# Antibody Fv replacements against a DUF1858 domain-containing protein

The target was a DUF1858 domain-containing protein from Deferribacterales.

Target sequence: MKISKDMIIVDVLRKYPKVVEVFEKFNMGCVSCLGVQNESIEKGCMMHGINPDELINELEKFINENY

Starting Fv, numbered sequentially along each chain (H: heavy, L: light; target residues are unprefixed): VH: QVQLKESGPGLVAPSQSLSITCTVSGFSLTSYDVNWVRQPPGKGLEWLGMISYDGSAAYNSALKSRLSISKDNSKSQVFLKMNSLHTDDTARYYCARATFVRFSYWGQGTTLTVSS VL: DIQMTQSPASLSASVGETVTITCRASGNIDKILAWYQQKQGKSPQLLVYYASYLADGVPSRFSGSGSGTQYSLKINSLQPEDFGSYYCQHIDYDPTTFGGGTKLEIK

Modelled complex:
């Protein structure tokens, strides 16, 4: 599965619910970040000071191993 | 390693104010939301409100006029204040760390009794 | 605001029985629902998140299911340690809503 920076975080979670574990590992699991915002992975990473390439790599790895 | 611990006054008279502190360790308040939940004796869980990682707060609409939640990120403390106490505010008060899908970590709770 | 209606409010059962607890939401919650167990005098403990995923360390005799507005927690082959109170919760920024609870007692 290929994850891109412009994908909406909530849409990824709806498709692969267990990836919440990856977002939590990156300190991106907060309710206010995910529950009320249609933010892309890129914008969410920018708001939290996170390298989006690192997050995407871990998301793709996790999805491949668990789905 | 993640811990939350509530501390409060125990006993307060009606019409006075409550102040409870949630002290956290094992995580940063700049990275996670913290929620407040209470439970009257023998009754269910009631959400009171939350403070977001960015400092914004939301409140149970039925209690909003009496509640204030704030935090000090550098002290790892979250504060719950409630004014104009009634005897039916008697409850155990919890703080909990929340994510989008779950409240994984809860404090042990602290009991407040509102009595003359 | 979403309201959560949990039933039954109390339930009596024997060790080895299977029980089901239900929650109905007043609107679609898209599986954003958690289940908690609370033993007397203790803090709530997470059992299930996102309607059907077991929290770490939770025995496989627990299972969650549902979608839209209807959700269930099933406990197969009850053990003595399963007696206590159970709560569903819909998580949102404003508000987060708990069900009214189910007290599960030994028959």
């Amino acid at each position: 599965m290929k994850i891109s920076k412009d994908m909406i975080i909530v849409d990824v979670l709806r498709k692969y619910p267990k990836v919440v574990e990856v977002f939590e590992k990156f300190n991106m699991g907060c309710v206010s970040c995910l529950g009320v915002q249609n933010e892309s992975i890129e914008k969410g990473c920018m708001m939290h000071g996170i390298n989006p390439d690192e997050l995407i790599n871990e998301l793709e790895k996790f999805i491949n191993e668990n789905y | 390693q993640v811990q939350l611990k509530e501390s409060g006054p125990g006993l307060v008279a009606p019409s006075q104010s409550l102040s409870i502190t949630c002290t956290v360790s094992g995580f940063s308040l700049t990275s996670y939301d913290v929620n407040w939940v209470r439970q009257p004796p023998g009754k269910g869980l009631e959400w009171l409100g939350m403070i977001s990682y960015d400092g914004s707060a939301a409140y149970n609409s039925a209690l909003k006029s009496r509640l204030s939640i704030s935090k000090d990120n550098s002290k790892s403390q979250v504060f719950l204040k409630m004014n104009s106490l009634h005897t039916d505010d008697t409850a155990r008060y919890y703080c909990a760390r929340a994510t989008f899908v779950r409240f994984s970590y809860w404090g042990q709770g602290t009991t407040l009794t509102v009595s003359s | 605001d979403i309201q959560m209606t949990q039933s039954p409010a109390s339930l009596s059962a024997s060790v080895g029985e299977t029980v089901t607890i239900t929650c109905r939401a007043s609107g679609n919650i898209d599986k954003i629902l958690a289940w908690y167990q609370q033993k007397q005098g203790k803090s709530p403990q997470l059992l299930v998140y996102y309607a059907s995923y077991l929290a770490d360390g939770v025995p496989s005799r627990f299972s969650g299911s549902g979608s839209g507005t209807q959700y269930s927690l099933k406990i197969n082959s009850l053990q003595p340690e399963d007696f206590g109170s159970y709560y569903c919760q819909h998580i949102d920024y404003d508000p987060t809503t708990f069900g009214g609870g189910t007290k599960l007692e030994i028959k």

All structures and binding outcomes were computed, and none was measured.

Round 1. H:V101->M and L:Y53->M replaced residues that lay against V20 and against P17 and K18, respectively. The predicted hold on the target was neither tighter nor looser, so the starting design remained the baseline. H:M101 touched P17 instead of V20, and L:M53 kept only K18. The flexible methionines may have supplied roughly equivalent packing.

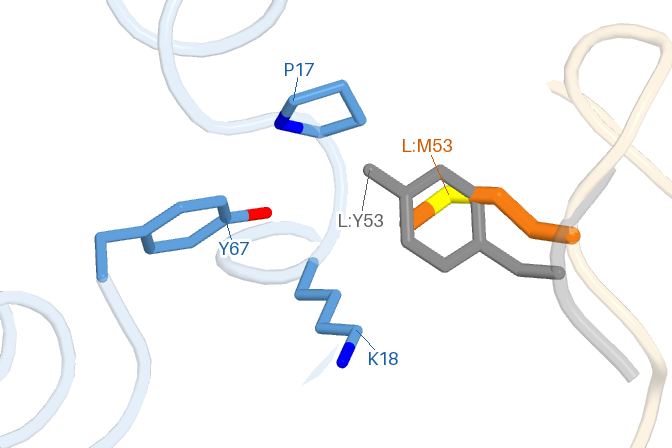
L:Y53->M near P17, K18 and Y67, with the old side chain gray, the new one orange and target residues blue. Only one of the repeated predictions is pictured each time, with dashes for its possible hydrogen bonds; the text follows the consensus of the predictions, so the two can differ.

Round 2. H:D33->N was paired with H:Y53->L. The aspartate had touched C30 and hydrogen-bonded to the V31 and S32 backbone; the tyrosine had contacted C30, C33 and H48. The variant was predicted to bind less avidly than the baseline and was dropped. It could not be placed reliably, but asparagine may accept backbone hydrogen bonds less well than a carboxylate.

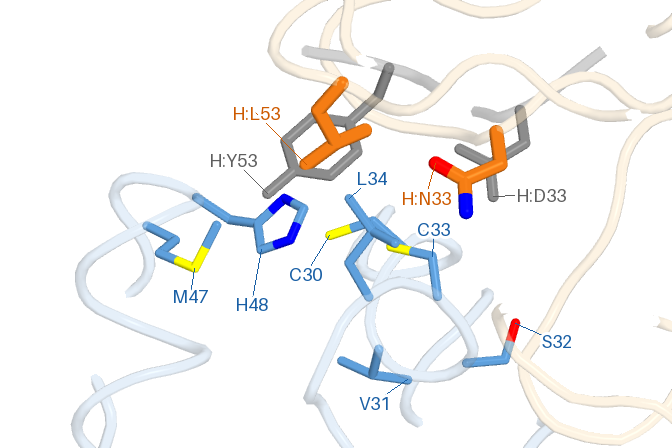
H:Y53->L and H:D33->N near C30, V31, S32, C33 and H48.

Round 3. H:Y32->W replaced a tyrosine hydrogen-bonded to N27 and the E24 backbone, and H:R102->E replaced the salt-bridge partner of E24. The computed verdict was neutral, and the baseline stood. The Fv adopted a different pose, with H:W32 on L34 and H:E102 on V31. Repulsion from E24 may have prompted the move, so the result said little about either residue in the original pose.

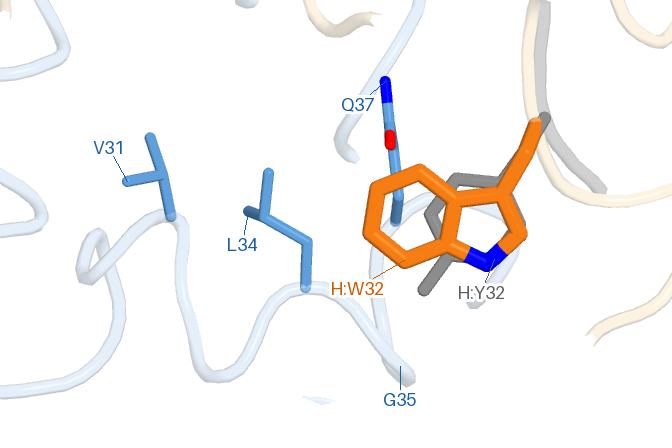
H:Y32->W near V31, L34, G35 and Q37, with the old binder laid onto the new pose.

Round 4. H:Y32->W, at the E24 and N27 contact, was combined with H:V101->L, at the V20 contact. The predicted effect on binding was a large improvement, and both entered the baseline. H:W32 lay against E24, N27 and G29 and retained the N27 hydrogen bond, while H:L101 stayed on V20, joined by L:Y49. The larger side chains probably covered this surface more fully, though their contributions were not separated.

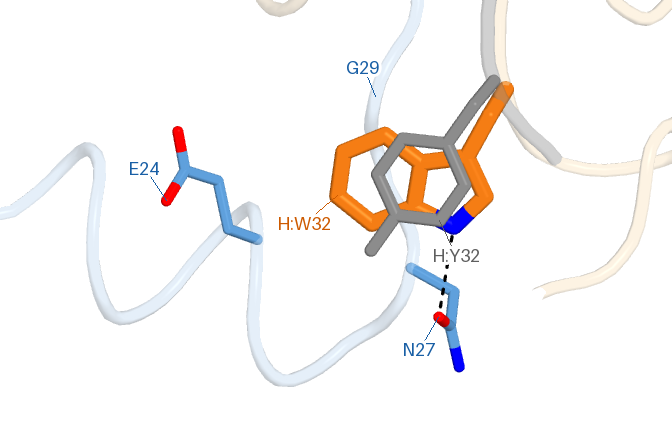
H:Y32->W near E24, N27 and G29.

Round 5. H:F100->R removed a ring touching L13, C33 and L34, and L:Y53->N removed one touching P17 and K18. Predicted affinity fell far below the baseline, and neither was kept. No dependable pose emerged. Putting charged or polar groups in place of aromatic packing was a plausible cause.

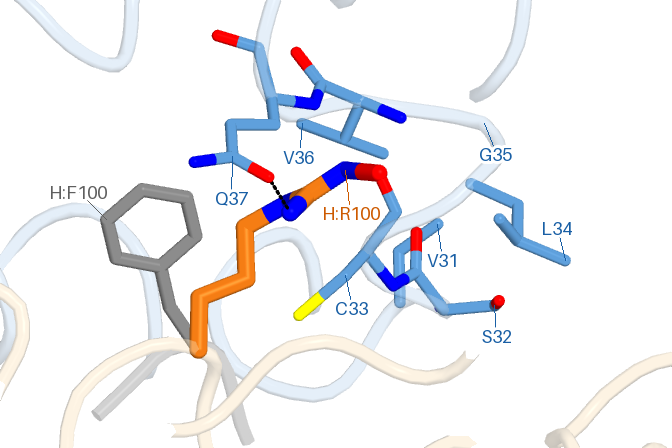
H:F100->R near target residues V31 through Q37.

Round 6. H:T99->S altered a hydrogen-bond partner of E24, and H:F100->Y altered the ring on L13, C33 and L34. The modelled hold became much tighter, and the pair was carried forward. H:S99 kept the E24 bond, H:Y100 contacted I9, L13, F23, M28, C30 and L34, and H:D33 and H:S52 gained hydrogen bonds to S32. Better seating of the ring among hydrophobic residues probably helped, although either replacement could have enabled it.

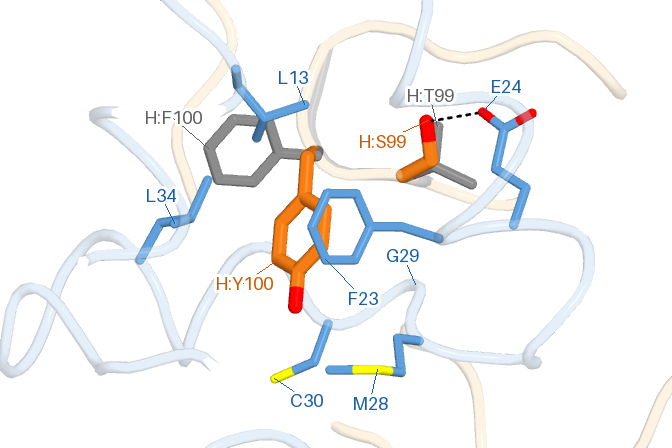
H:F100->Y and H:T99->S near L13, F23, E24, M28 and L34.

Round 7. H:Y53->N shortened a side chain on C30, C33 and H48, while L:D56->N neutralized a negative charge close to E21. This variant was expected to bind more avidly and became the baseline. H:N53 touched only C30, L:N56 just grazed E21, and L:Y93 gained contact with V36. Relief of charge repulsion could explain the gain, but neither replacement was tested alone.

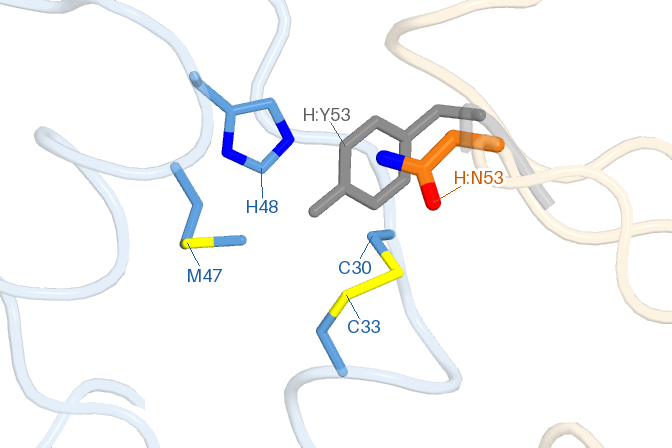
H:Y53->N near C30, C33, M47 and H48.

Round 8. H:S99->K replaced the serine bonded to E24, and L:Y53->F took the hydroxyl off the ring against P17 and K18. The computed verdict was a large loss, leaving the baseline unchanged. The pose was too uncertain to assign contacts. Although opposite in charge to E24, lysine may have been too long for a site that accepted serine and threonine.

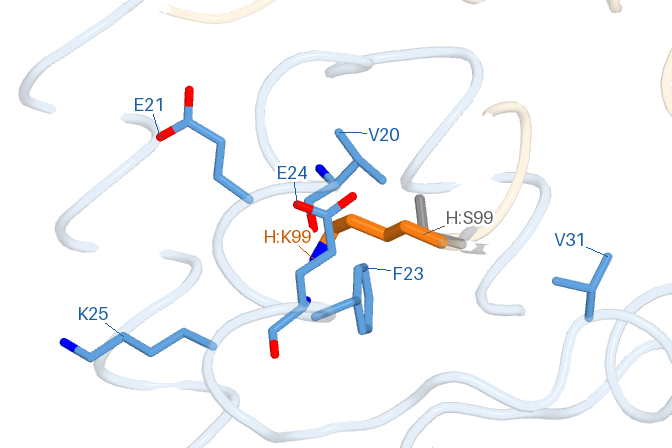
H:S99->K near V20, E21, F23 and E24, with the variant laid onto the earlier design's pose.

Round 9. H:W32->Y and H:L101->V restored two starting residues. The tryptophan had contacted E24, N27 and G29, and the leucine P17 and V20. The predicted effect was a large reduction in binding, and the reversions were discarded. H:Y32 bonded to the E24 backbone and touched G29 but lost N27; H:V101 reached only V20; and H:D33 lost its backbone bond to G29. As in round 4, the bulkier pair appeared to fit better.

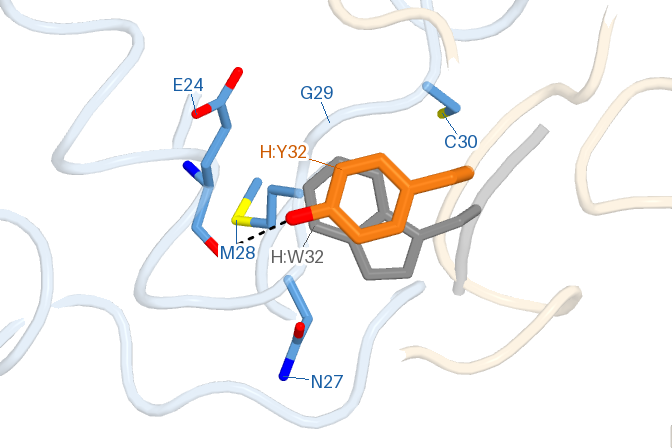
H:W32->Y near E24, N27, M28, G29 and C30.

Round 10. H:Y100->V removed the ring contacting I9, L13, F23, M28, V31 and L34, and L:Y93->E removed the one on V31, S32 and V36. Computed affinity decreased, and the baseline was retained. H:V100 made a backbone bond with G29 but packed only against L34, while L:E93 touched V31, S32 and G35. New hydrogen bonds from H:N53 and H:S99 apparently could not offset the lost hydrophobic contact.

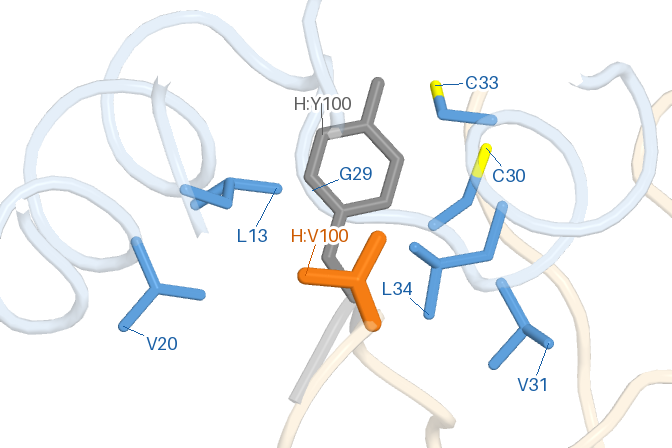
H:Y100->V near L13, V20, G29, V31 and L34.

Round 11. H:D33->S changed a residue that touched C30 and bonded to the G29, V31 and S32 backbone; L:N56->H changed one with marginal contact to E21. The predicted hold was looser, and both were set aside. H:S33 only brushed G29, C30 and V31, H:S52 lost its S32 bond, and H:H56 remained peripheral. Serine was probably too short to maintain the hydrogen bonds to this stretch of backbone.

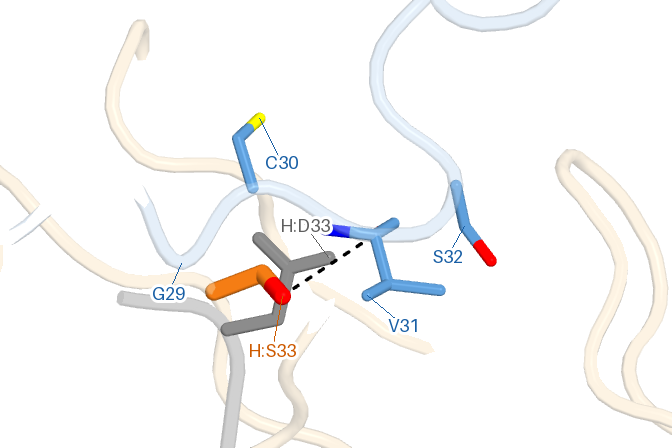
H:D33->S near G29, C30, V31 and S32.

Round 12. H:Y100->R replaced the ring in the hydrophobic patch around L13, and L:Y50->D replaced one resting on P17. The variant was expected to bind far less avidly than the baseline and was not kept. Its placement was unreliable. As with the arginine in round 5, charge was probably poorly suited to these nonpolar surfaces.

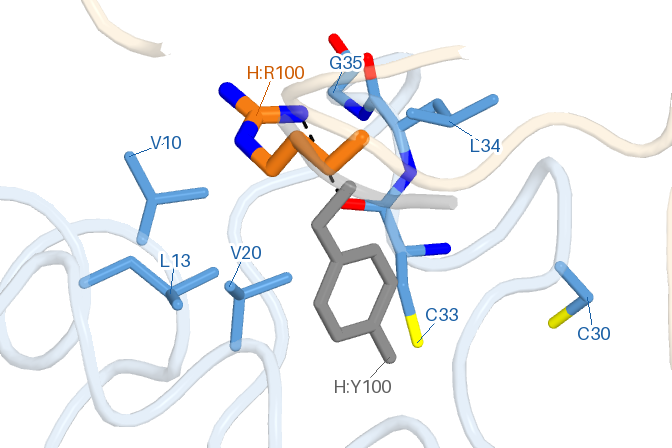
H:Y100->R near V10, L13, V20, C33 and L34.

Round 13. H:W32->Y, at the E24, N27 and G29 contact, accompanied L:D92->Y, at a position that scarcely reached V31. The computed verdict was a large loss, and the baseline stood. H:Y32 bonded to the E24 backbone instead of N27, and the bonds from H:D33 to G29 and H:S52 to S32 disappeared. L:Y92 gained backbone bonds with L34 and G35. The resemblance to round 9 implicated removal of the tryptophan without isolating it.

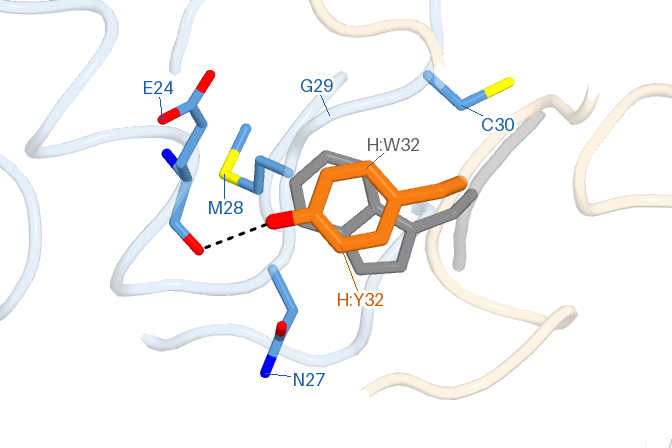
H:W32->Y alongside E24 and target residues N27 through C30.

Round 14. H:S52->Y enlarged a hydrogen-bond partner of S32, and L:Y93->L replaced the ring on V31, S32 and V36. The predicted effect was a large reduction in binding, so neither was adopted. H:Y52 touched S32 without the bond, L:L93 lost V31, and both H:S31 and H:D33 lost backbone bonds to G29. Bulk at H:52 may have pushed the neighboring heavy-chain loop off the target.

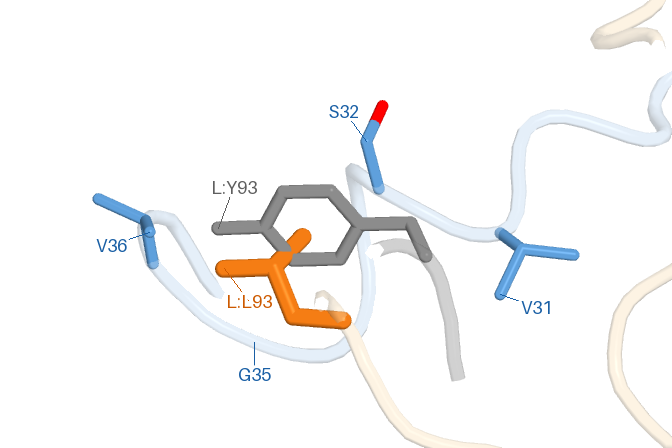
L:Y93->L near V31, S32, G35 and V36.

Round 15. H:D33->L removed the carboxylate bonded to the V31 and S32 backbone, and H:Y100->A removed the ring from the hydrophobic patch. Predicted affinity decreased relative to the baseline, which was retained. H:L33 rested on C30, C33 and L34 without hydrogen bonds, H:A100 made only glancing contacts, and H:S52 lost its S32 bond. Both the polar and the hydrophobic losses plausibly contributed.

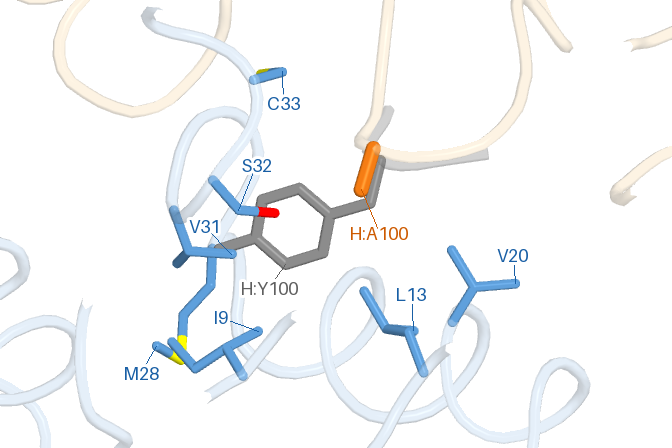
H:Y100->A near I9, L13, M28, V31, S32 and C33.

The best design was the baseline set in round 7, carrying H:Y32->W, H:Y53->N, H:T99->S, H:F100->Y, H:V101->L and L:D56->N. It was predicted to bind far better than the starting Fv, with a confidently modelled interface.

Final sequence: VH: QVQLKESGPGLVAPSQSLSITCTVSGFSLTSWDVNWVRQPPGKGLEWLGMISNDGSAAYNSALKSRLSISKDNSKSQVFLKMNSLHTDDTARYYCARASYLRFSYWGQGTTLTVSS VL: DIQMTQSPASLSASVGETVTITCRASGNIDKILAWYQQKQGKSPQLLVYYASYLANGVPSRFSGSGSGTQYSLKINSLQPEDFGSYYCQHIDYDPTTFGGGTKLEIK

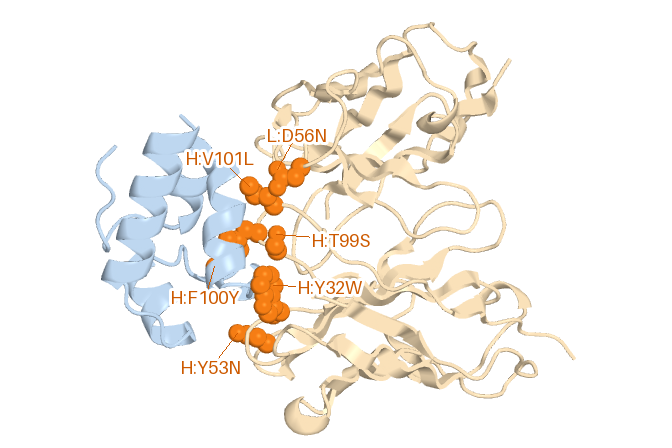
The final complex, with the target pale blue, the binder pale orange and side chains that differ from the start as orange spheres.

Because replacements came in pairs, preferences at single positions remained inferences. The predictions favored an aromatic residue at H:100, best as tyrosine among I9, L13, F23, M28, V31 and L34. It was flanked by a small hydroxyl side chain at H:99 for E24 and leucine at H:101 for P17 and V20. They also favored tryptophan at H:32 over E24, N27 and G29, with aspartate at H:33 and serine at H:52 supplying hydrogen bonds along G29 to S32. The best model kept the salt bridge from H:R102 to E24 and the packing of L:Y50, L:Y53 and L:Y93, and had neutral asparagines at H:53 and L:56. The predictions disfavored variants with charged or small residues at H:100, long or bulky ones at H:99 or H:52, or the loss of H:W32 or H:D33.